# Nanobody replacements against ribosomal protein bL21

The target was large ribosomal subunit protein bL21 from Planctomycetota.

Target sequence: MYAVIDDRGHQYKVAQGDRFDVQLMDLADGQDRIEFNRILLVGDTGSAPKVGTPVVAGAKVTAKILERLKGDKITIQKFRRRKNYRRKTGHRQQYLRLEVESITG

Starting nanobody, numbered sequentially along the chain: QVQLVESGGGVVQPGRSLRLSCAASGSTYSLLYEGWYRQAPGKQRELVASILPKFDMPNYADSVKGRFTISRDNSKNTMYLQMNSLKPEDTAVYYCYAKYLYYPSEDDIEGLQYWGQGTQVTVSS

Co-folded model of the target and the binder:
């Protein structure tokens, strides 16, 4: 059994125990789980999936928060050896690594 | 609007092959799910094969597993069903189906679904 999650315009195909990374979000102190309610599809191998209109009513994915990650993006300034030069600062996108605990659907 | 057009159906002898095509036109929407369904006379429409194109994840009904192959050519926006070792039980009208996502606003999402008109496949001596 698997589900396709829509989280902030990104889709993730997941099954129980799968790990996936999503963009950082605000969490309450001590929060260790996230519920995803925008479930686009729930399926099993060999059978027709439940295809949402746009979401599958009553479907939910609960995931445990494993860790916070930083991305590898760096903005590189020119490779010229001139003084009197401003640097651009890069921004690293931050992620949450999740593990699927349950799929209801 | 999206329009789906099937082709490649026909009458063939058992053991032969056919390839169905489903060409999609007019879409700028995000494709979530597409597949082939079939309906024999007096029976309910049933899944034959499907794919989640973003994840390259095919799925087959048990009755066709190992004989049929679903594929997609993204440059032609066309889905295919290769049907090998055809049996009389495969006789049906075959329909393509596609589900798209559309985001009318930042907090809203819509699912748009389309069916083709169907193409007849007949397997008989």
């Amino acid at each position: 059994m698997y589900a396709v999650i829509d989280d902030r315009g990104h889709q993730y195909k997941v099954a129980q125990g799968d790990r996936f990374d999503v963009q950082l979000m605000d969490l309450a102190d001590g929060q260790d789980r996230i519920e995803f309610n925008r479930i686009l599809l729930v399926g099993d191998t060999g059978s027709a999936p439940k295809v949402g209109t746009p979401v599958v009513a009553g479907a939910k994915v609960t995931a445990k928060i494993l860790e916070r990650l930083k991305g590898d993006k760096i903005t590189i300034q020119k490779f010229r050896r001139r003084k009197n030069y401003r640097r651009k600062t890069g921004h690293r996108q931050q992620y949450l690594r999740l593990e699927v605990e349950s799929i209801t659907g | 609007q999206v329009q789906l057009v099937e082709s490649g159906g026909g009458v063939v002898q058992p053991g032969r092959s056919l390839r169905l095509s489903c060409a999609a036109s007019g879409s700028t929407y995000s494709l979530l799910y597409e597949g082939w369904y079939r309906q024999a006379p007096g029976k309910q429409r049933e899944l034959v094969a499907s794919i989640l194109p973003k994840f390259d994840m095919p799925n087959y009904a048990d009755s066709v597993k190992g004989r049929f192959t679903i594929s997609r050519d993204n440059s032609k926006n066309t889905m295919y069903l290769q049907m090998n070792s055809l049996k009389p039980e495969d006789t049906a009208v075959y329909y393509c189906y596609a589900k798209y996502l559309y985001y009318p606003s930042e907090d809203d999402i819509e699912g748009l679904q389309y069916w083709g008109q169907g193409t007849q496949v007949t397997v008989s001596s």

All structures and outcomes here were computed by a prediction model, and real binding may differ.

## Round 1: D108E

The replacement D108E left predicted affinity about the same and was not kept. Both acidic side chains only grazed target R38 from CDR3, so the extra length brought no new interaction.

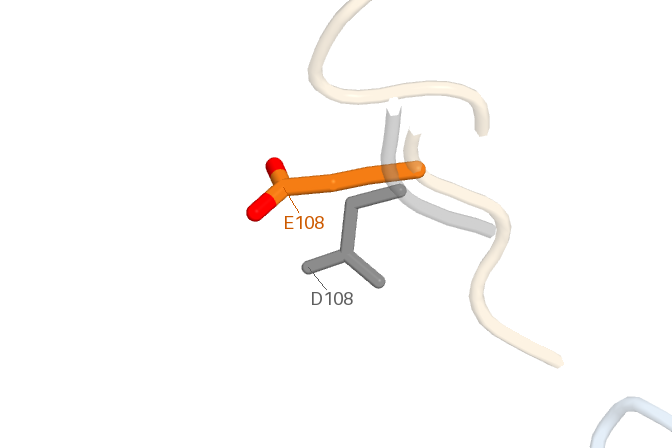
D108E, with no target residue near enough to draw; close-ups show old side chains in gray, new ones in orange and target residues in blue. In every panel, a dashed line is a polar contact in that particular model; some don't hold up in repeat predictions, and the text doesn't count them.

## Round 2: F55W

With F55W, predicted affinity increased, and this became the best design so far. In CDR2, tryptophan lay against target V4, Q11, Y12 and K13, just as phenylalanine had. Its larger ring probably covered that surface more fully, outweighing the loss of binder K54's hydrogen bond to target Q11.

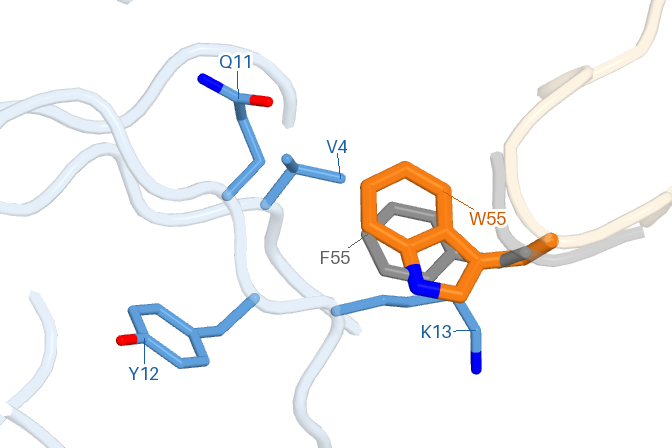
F55W with target V4, Q11, Y12 and K13.

## Round 3: Y33D

Y33D was predicted to bind far worse and was discarded. The CDR1 tyrosine had rested on target L41, P49 and V51, whereas aspartate only brushed V51. A short, charged side chain probably left this hydrophobic patch uncovered, and new contacts from binder L52 and K65 did not compensate.

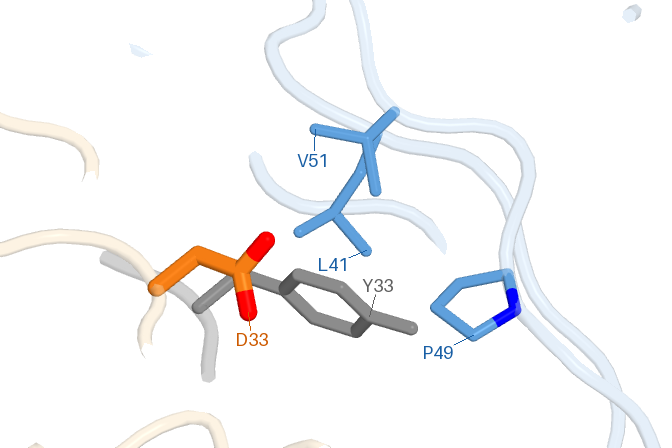
Y33D with target L41, P49 and V51.

## Round 4: D107F

D107F ranked level with the best design so far and was not adopted. Aspartate and phenylalanine alike made only glancing contact with target R38, suggesting that this CDR3 side chain contributed little.

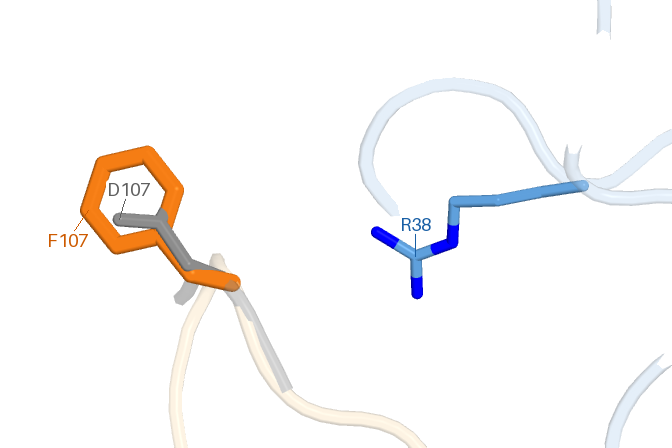
D107F with target R38.

## Round 5: M57T

Predicted affinity hardly moved with M57T, which was set aside. The CDR2 methionine had touched target Y2 and K13; threonine retained only K13, which binder L52 now also reached. A long side chain seemed dispensable here.

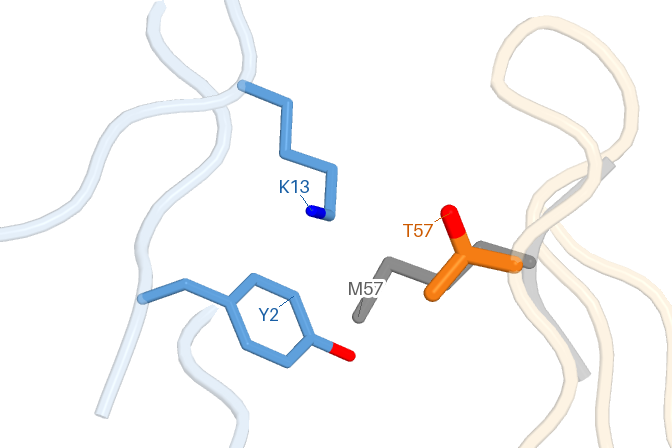
M57T with target Y2 and K13.

## Round 6: S50L, L52I, L101M and G111T

Together, S50L, L52I, L101M and G111T were predicted to destabilize the complex greatly, and none was kept. Binder L50, I52 and T111 gained contact with target P49, L41 and P54, respectively, while M101 lost target L40.

Binder Y33 also left target P49, and binder N59 traded its hydrogen bonds to the backbone of target G46 and S47 for one to Y2. The bulkier residue at binder position 50 may have crowded this loop, although no replacement was tested alone.

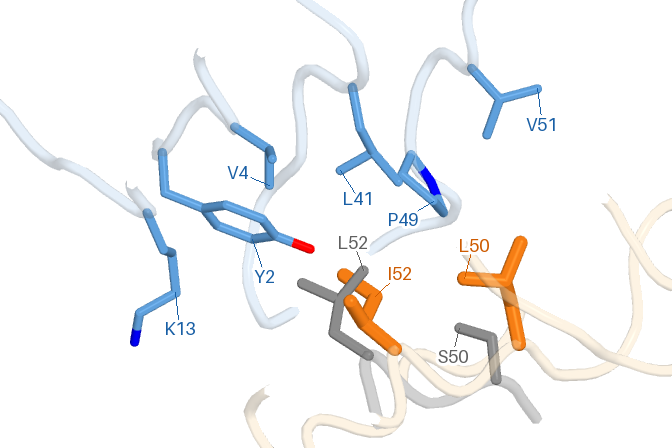
L52I and S50L with target Y2, V4, K13, L41, P49 and V51.

## Round 7: L32F, M57S, K99V and E106P

The combination of L32F, M57S, K99V and E106P ranked higher and became the best design so far. In CDR1, F32 kept leucine's contact with target L40 and added V4 and L41. Binder S57 hydrogen-bonded to target K13. In CDR3, V99 stayed against target V51 but lacked lysine's hydrogen bond to the G52 backbone, and P106 came within light reach of target R8, G9 and R38.

Broader hydrophobic coverage by the phenylalanine was a plausible explanation, but the credit belonged to the set.

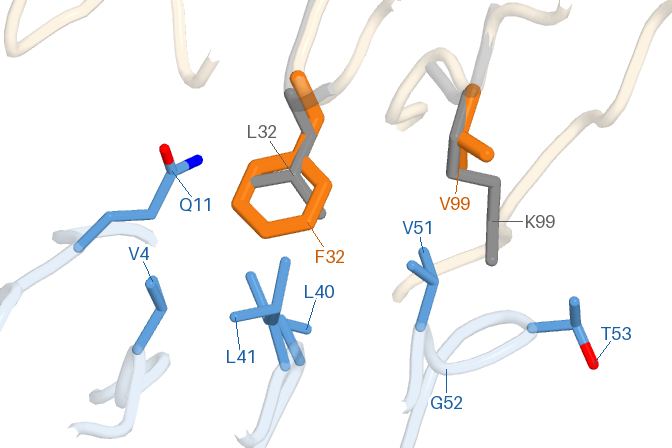
L32F and K99V with target V4, Q11, L40, L41, V51, G52 and T53.

## Round 8: W55F, I109L and Q113E

W55F, I109L and Q113E made no clear difference to predicted affinity and were not carried forward. Binder F55 met the same target residues as tryptophan, and E113 stayed against target T53. Binder L109 retained target D6, R38 and P54 but lost L40. Hydrogen bonds from binder K54 and Y103 to target Q11 also disappeared. Given round 2, the smaller ring may have carried a cost that the other changes offset.

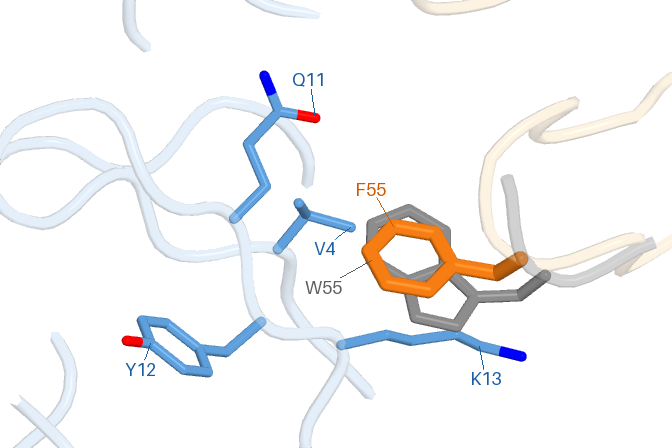
W55F with target V4, Q11, Y12 and K13.

## Round 9: W55Q, Y103N and P106Q

Predicted affinity fell steeply with W55Q, Y103N and P106Q, so all were dropped. Binder Q55 only skimmed target Q11 and K13. In CDR3, Y103 had hydrogen-bonded to target D6 and Q11 and lain against D6 and G9; the shorter asparagine made neither bond. Binder Q106 reached target R8, but that probably could not replace two well-seated aromatic rings.

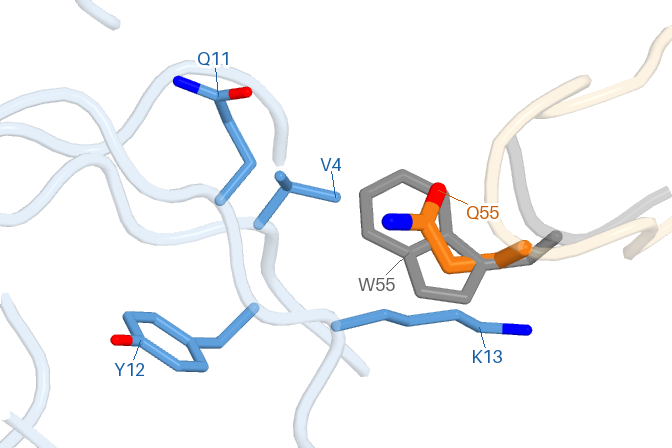
W55Q with target V4, Q11, Y12 and K13.

## Round 10: I109L, L112Y and Q113E

I109L, L112Y and Q113E were predicted to stabilize the complex, giving a new best design so far. Binder L109 kept target D6 and P54 but gave up R38 and L40, E113 remained on target T53, and position 112 had no steady contact before or after.

The gains lay elsewhere: binder L52 reached target L41, binder V99 reached target T53, and binder P106 formed a backbone-to-backbone hydrogen bond with target G9. CDR3 may have settled differently. Round 8 had also contained I109L and Q113E, but alongside W55F, so the role of L112Y remained uncertain.

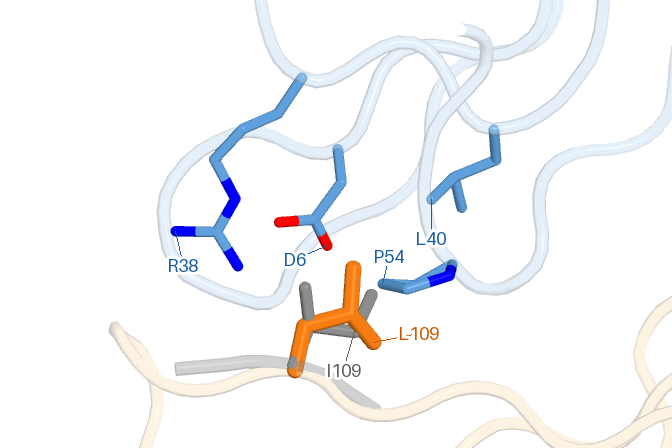
I109L with target D6, R38, L40 and P54.

## Round 11: D107Q

D107Q was predicted to bind about equally well and was not retained. Both binder residues hydrogen-bonded to target R38 through their own backbone, which probably explained the indifference to the side chain.

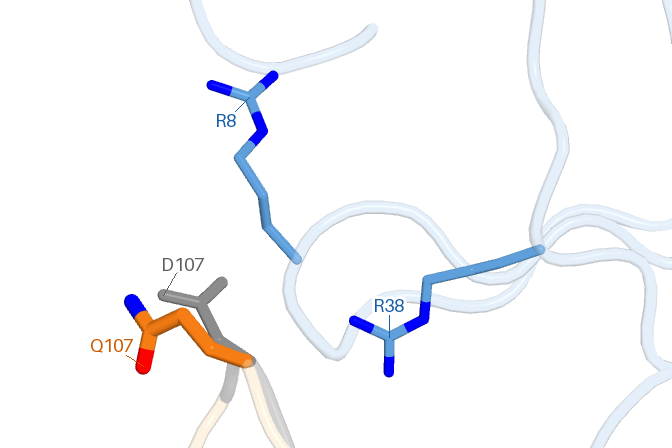
D107Q with target R8 and R38.

## Round 12: W55T, S57D and G111W

The variant with W55T, S57D and G111W ranked far lower and was discarded. Where binder S57 had by now only grazed target K13, D57 formed a salt bridge. Binder W111 lay against target G52, T53 and P54 and hydrogen-bonded to the G52 backbone.

However, binder T55 lost nearly all of tryptophan's contacts, and binder V99 left target V51 and T53, perhaps displaced by W111. The new interactions apparently could not repay these losses.

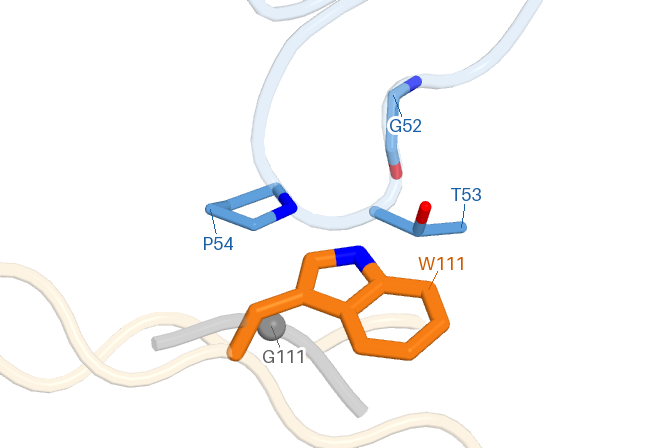
G111W with target G52, T53 and P54.

## Round 13: S50T, N59G, L101A and P106I

A large decrease in predicted affinity followed S50T, N59G, L101A and P106I, and the set was rejected. Binder position 50 still had no steady contact, and A101 lost leucine's light touch on target Q11 and L40. Binder G59 had no side chain to hydrogen-bond to the backbone of target G46 and S47. Binder I106 engaged target R8 and R38 but lost the bond to G9. Releasing both target loops from these backbone bonds may have been the main cost.

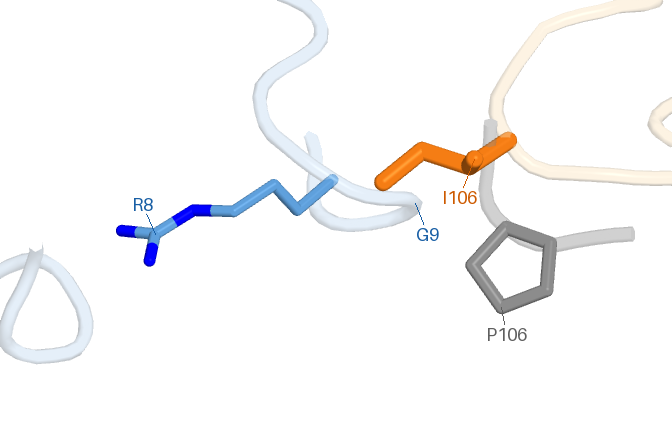
P106I with target R8 and G9.

## Round 14: Y33F, V99T and E113K

Y33F, V99T and E113K ranked far lower and were not kept. The variant could not be placed reliably on the target, so contacts could not explain the result. Chemically, the replacements removed a hydroxyl near target L41, P49 and V51, added polarity beside target V51, and reversed a charge beside target T53.

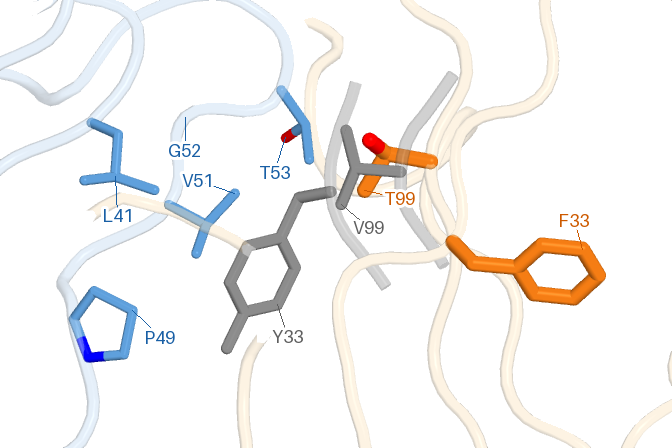
Y33F and V99T, laid onto the earlier design's pose, with target L41, P49, V51, G52 and T53.

## Round 15: W55F, S57M, P106A and G111L

With W55F, S57M, P106A and G111L, the nanobody was predicted to bind worse, and the changes were dropped. Binder F55 kept tryptophan's partners, M57 leaned on target K13, and L111 met target G52 and P54. Binder A106 lost the bond to target G9, while binder Y33 left target V51 and binder L52 left target K13 and L41. The smaller ring and a CDR3 without proline's rigidity may both have contributed.

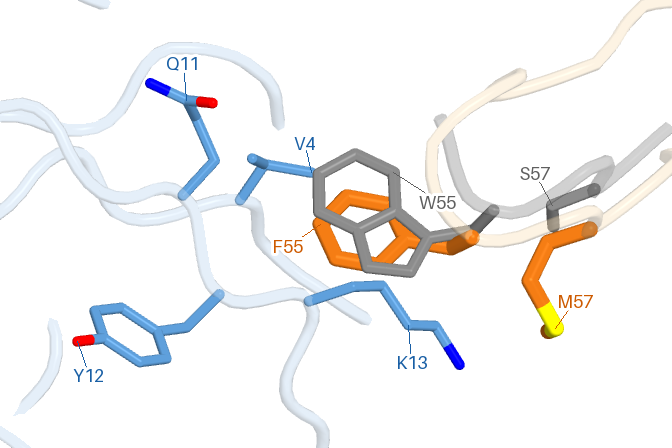
W55F and S57M with target V4, Q11, Y12 and K13.

## Round 16: F32Y, S57E and Y103I

Predicted affinity decreased with F32Y, S57E and Y103I, which were not adopted. Binder Y32 preserved phenylalanine's contacts, and E57 formed a salt bridge with target K13. Binder I103 could not supply tyrosine's hydrogen bonds to target D6 and Q11, and binder P106 lost its bond to target G9. As in round 9, removing the tyrosine was a likely cost.

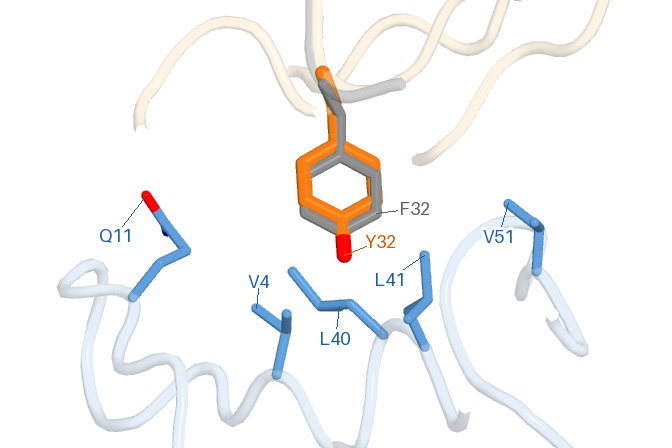
F32Y with target V4, Q11, L40, L41 and V51.

## Round 17: L52F

On its own, L52F ranked lower and was discarded. The CDR2 phenylalanine added target Y2 and V4 to leucine's contacts with K13 and L41. However, binder Y33 lost target V51, and binder V99 and E113 lost target T53. The larger ring may have shifted the nanobody away from that loop.

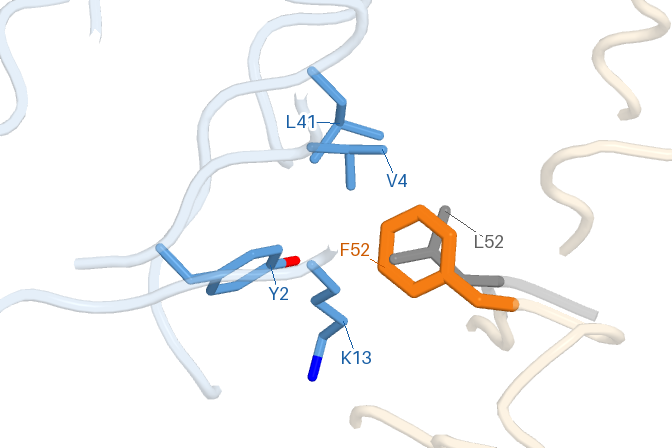
L52F with target Y2, V4, K13 and L41.

## Round 18: K54R, V99L, P106Y and L109V

K54R, V99L, P106Y and L109V were predicted to destabilize the complex and were not kept. Binder R54, like lysine, only brushed target Q11. Binder L99 lost target T53, Y106 lost the bond to target G9, and the shorter V109 lost target D6. These losses suggested a looser CDR3 fit, without singling out a cause.

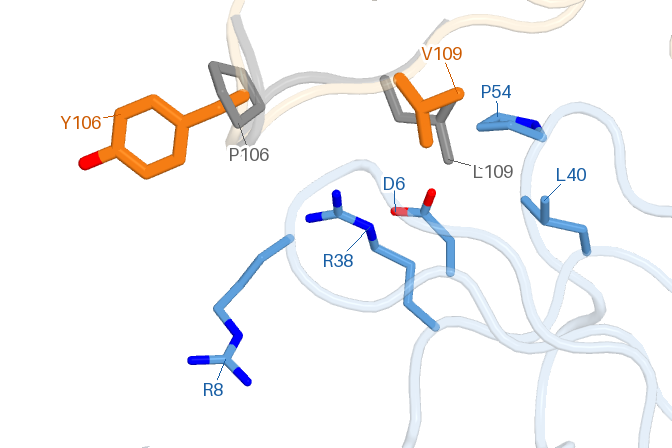
L109V and P106Y with target D6, R8, R38, L40 and P54.

## The overall best design

The round 10 design was the overall best, carrying L32F, F55W, M57S, K99V, E106P, I109L, L112Y and Q113E. It ranked far above the start, and its interface was predicted with confidence.

Final sequence: QVQLVESGGGVVQPGRSLRLSCAASGSTYSLFYEGWYRQAPGKQRELVASILPKWDSPNYADSVKGRFTISRDNSKNTMYLQMNSLKPEDTAVYYCYAVYLYYPSPDDLEGYEYWGQGTQVTVSS

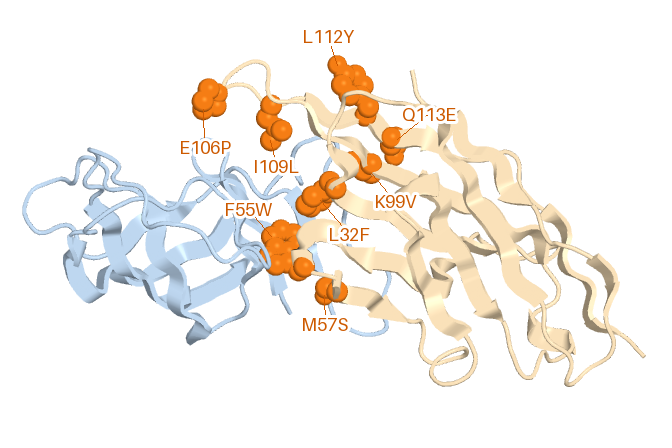
The final complex, with the target in pale blue, the binder in pale orange and side chains that differ from the start as orange spheres.

## What the predictions favored for this target

The predictions favored aromatic cover for the target's strands and the adjoining loop: binder W55 over target V4, Q11, Y12 and K13, binder F32 over target V4, L40 and L41, and binder Y33 over target L41, P49 and V51. Single replacements supported tryptophan over phenylalanine at binder position 55, tyrosine over aspartate at 33, and leucine over the bulkier phenylalanine at 52.

The remaining preferences were inferred from combined replacements. Binder Y103 supplied hydrogen bonds to target D6 and Q11, binder N59 held the backbone of target G46 and S47, and binder P106 met the backbone of target G9. Modest aliphatic side chains suited binder position 99, beside target V51 and T53, and 109, beside target D6 and P54. Binder positions 57, 107 and 108 tolerated the single replacements tried.

The predictions disfavored variants that put small polar residues at binder positions 33 or 55, removed Y103, N59 or P106, or enlarged positions 50 or 111. Salt bridges to target K13 rescued neither variant that made them, and added contacts were generally not worth disturbing those already in place.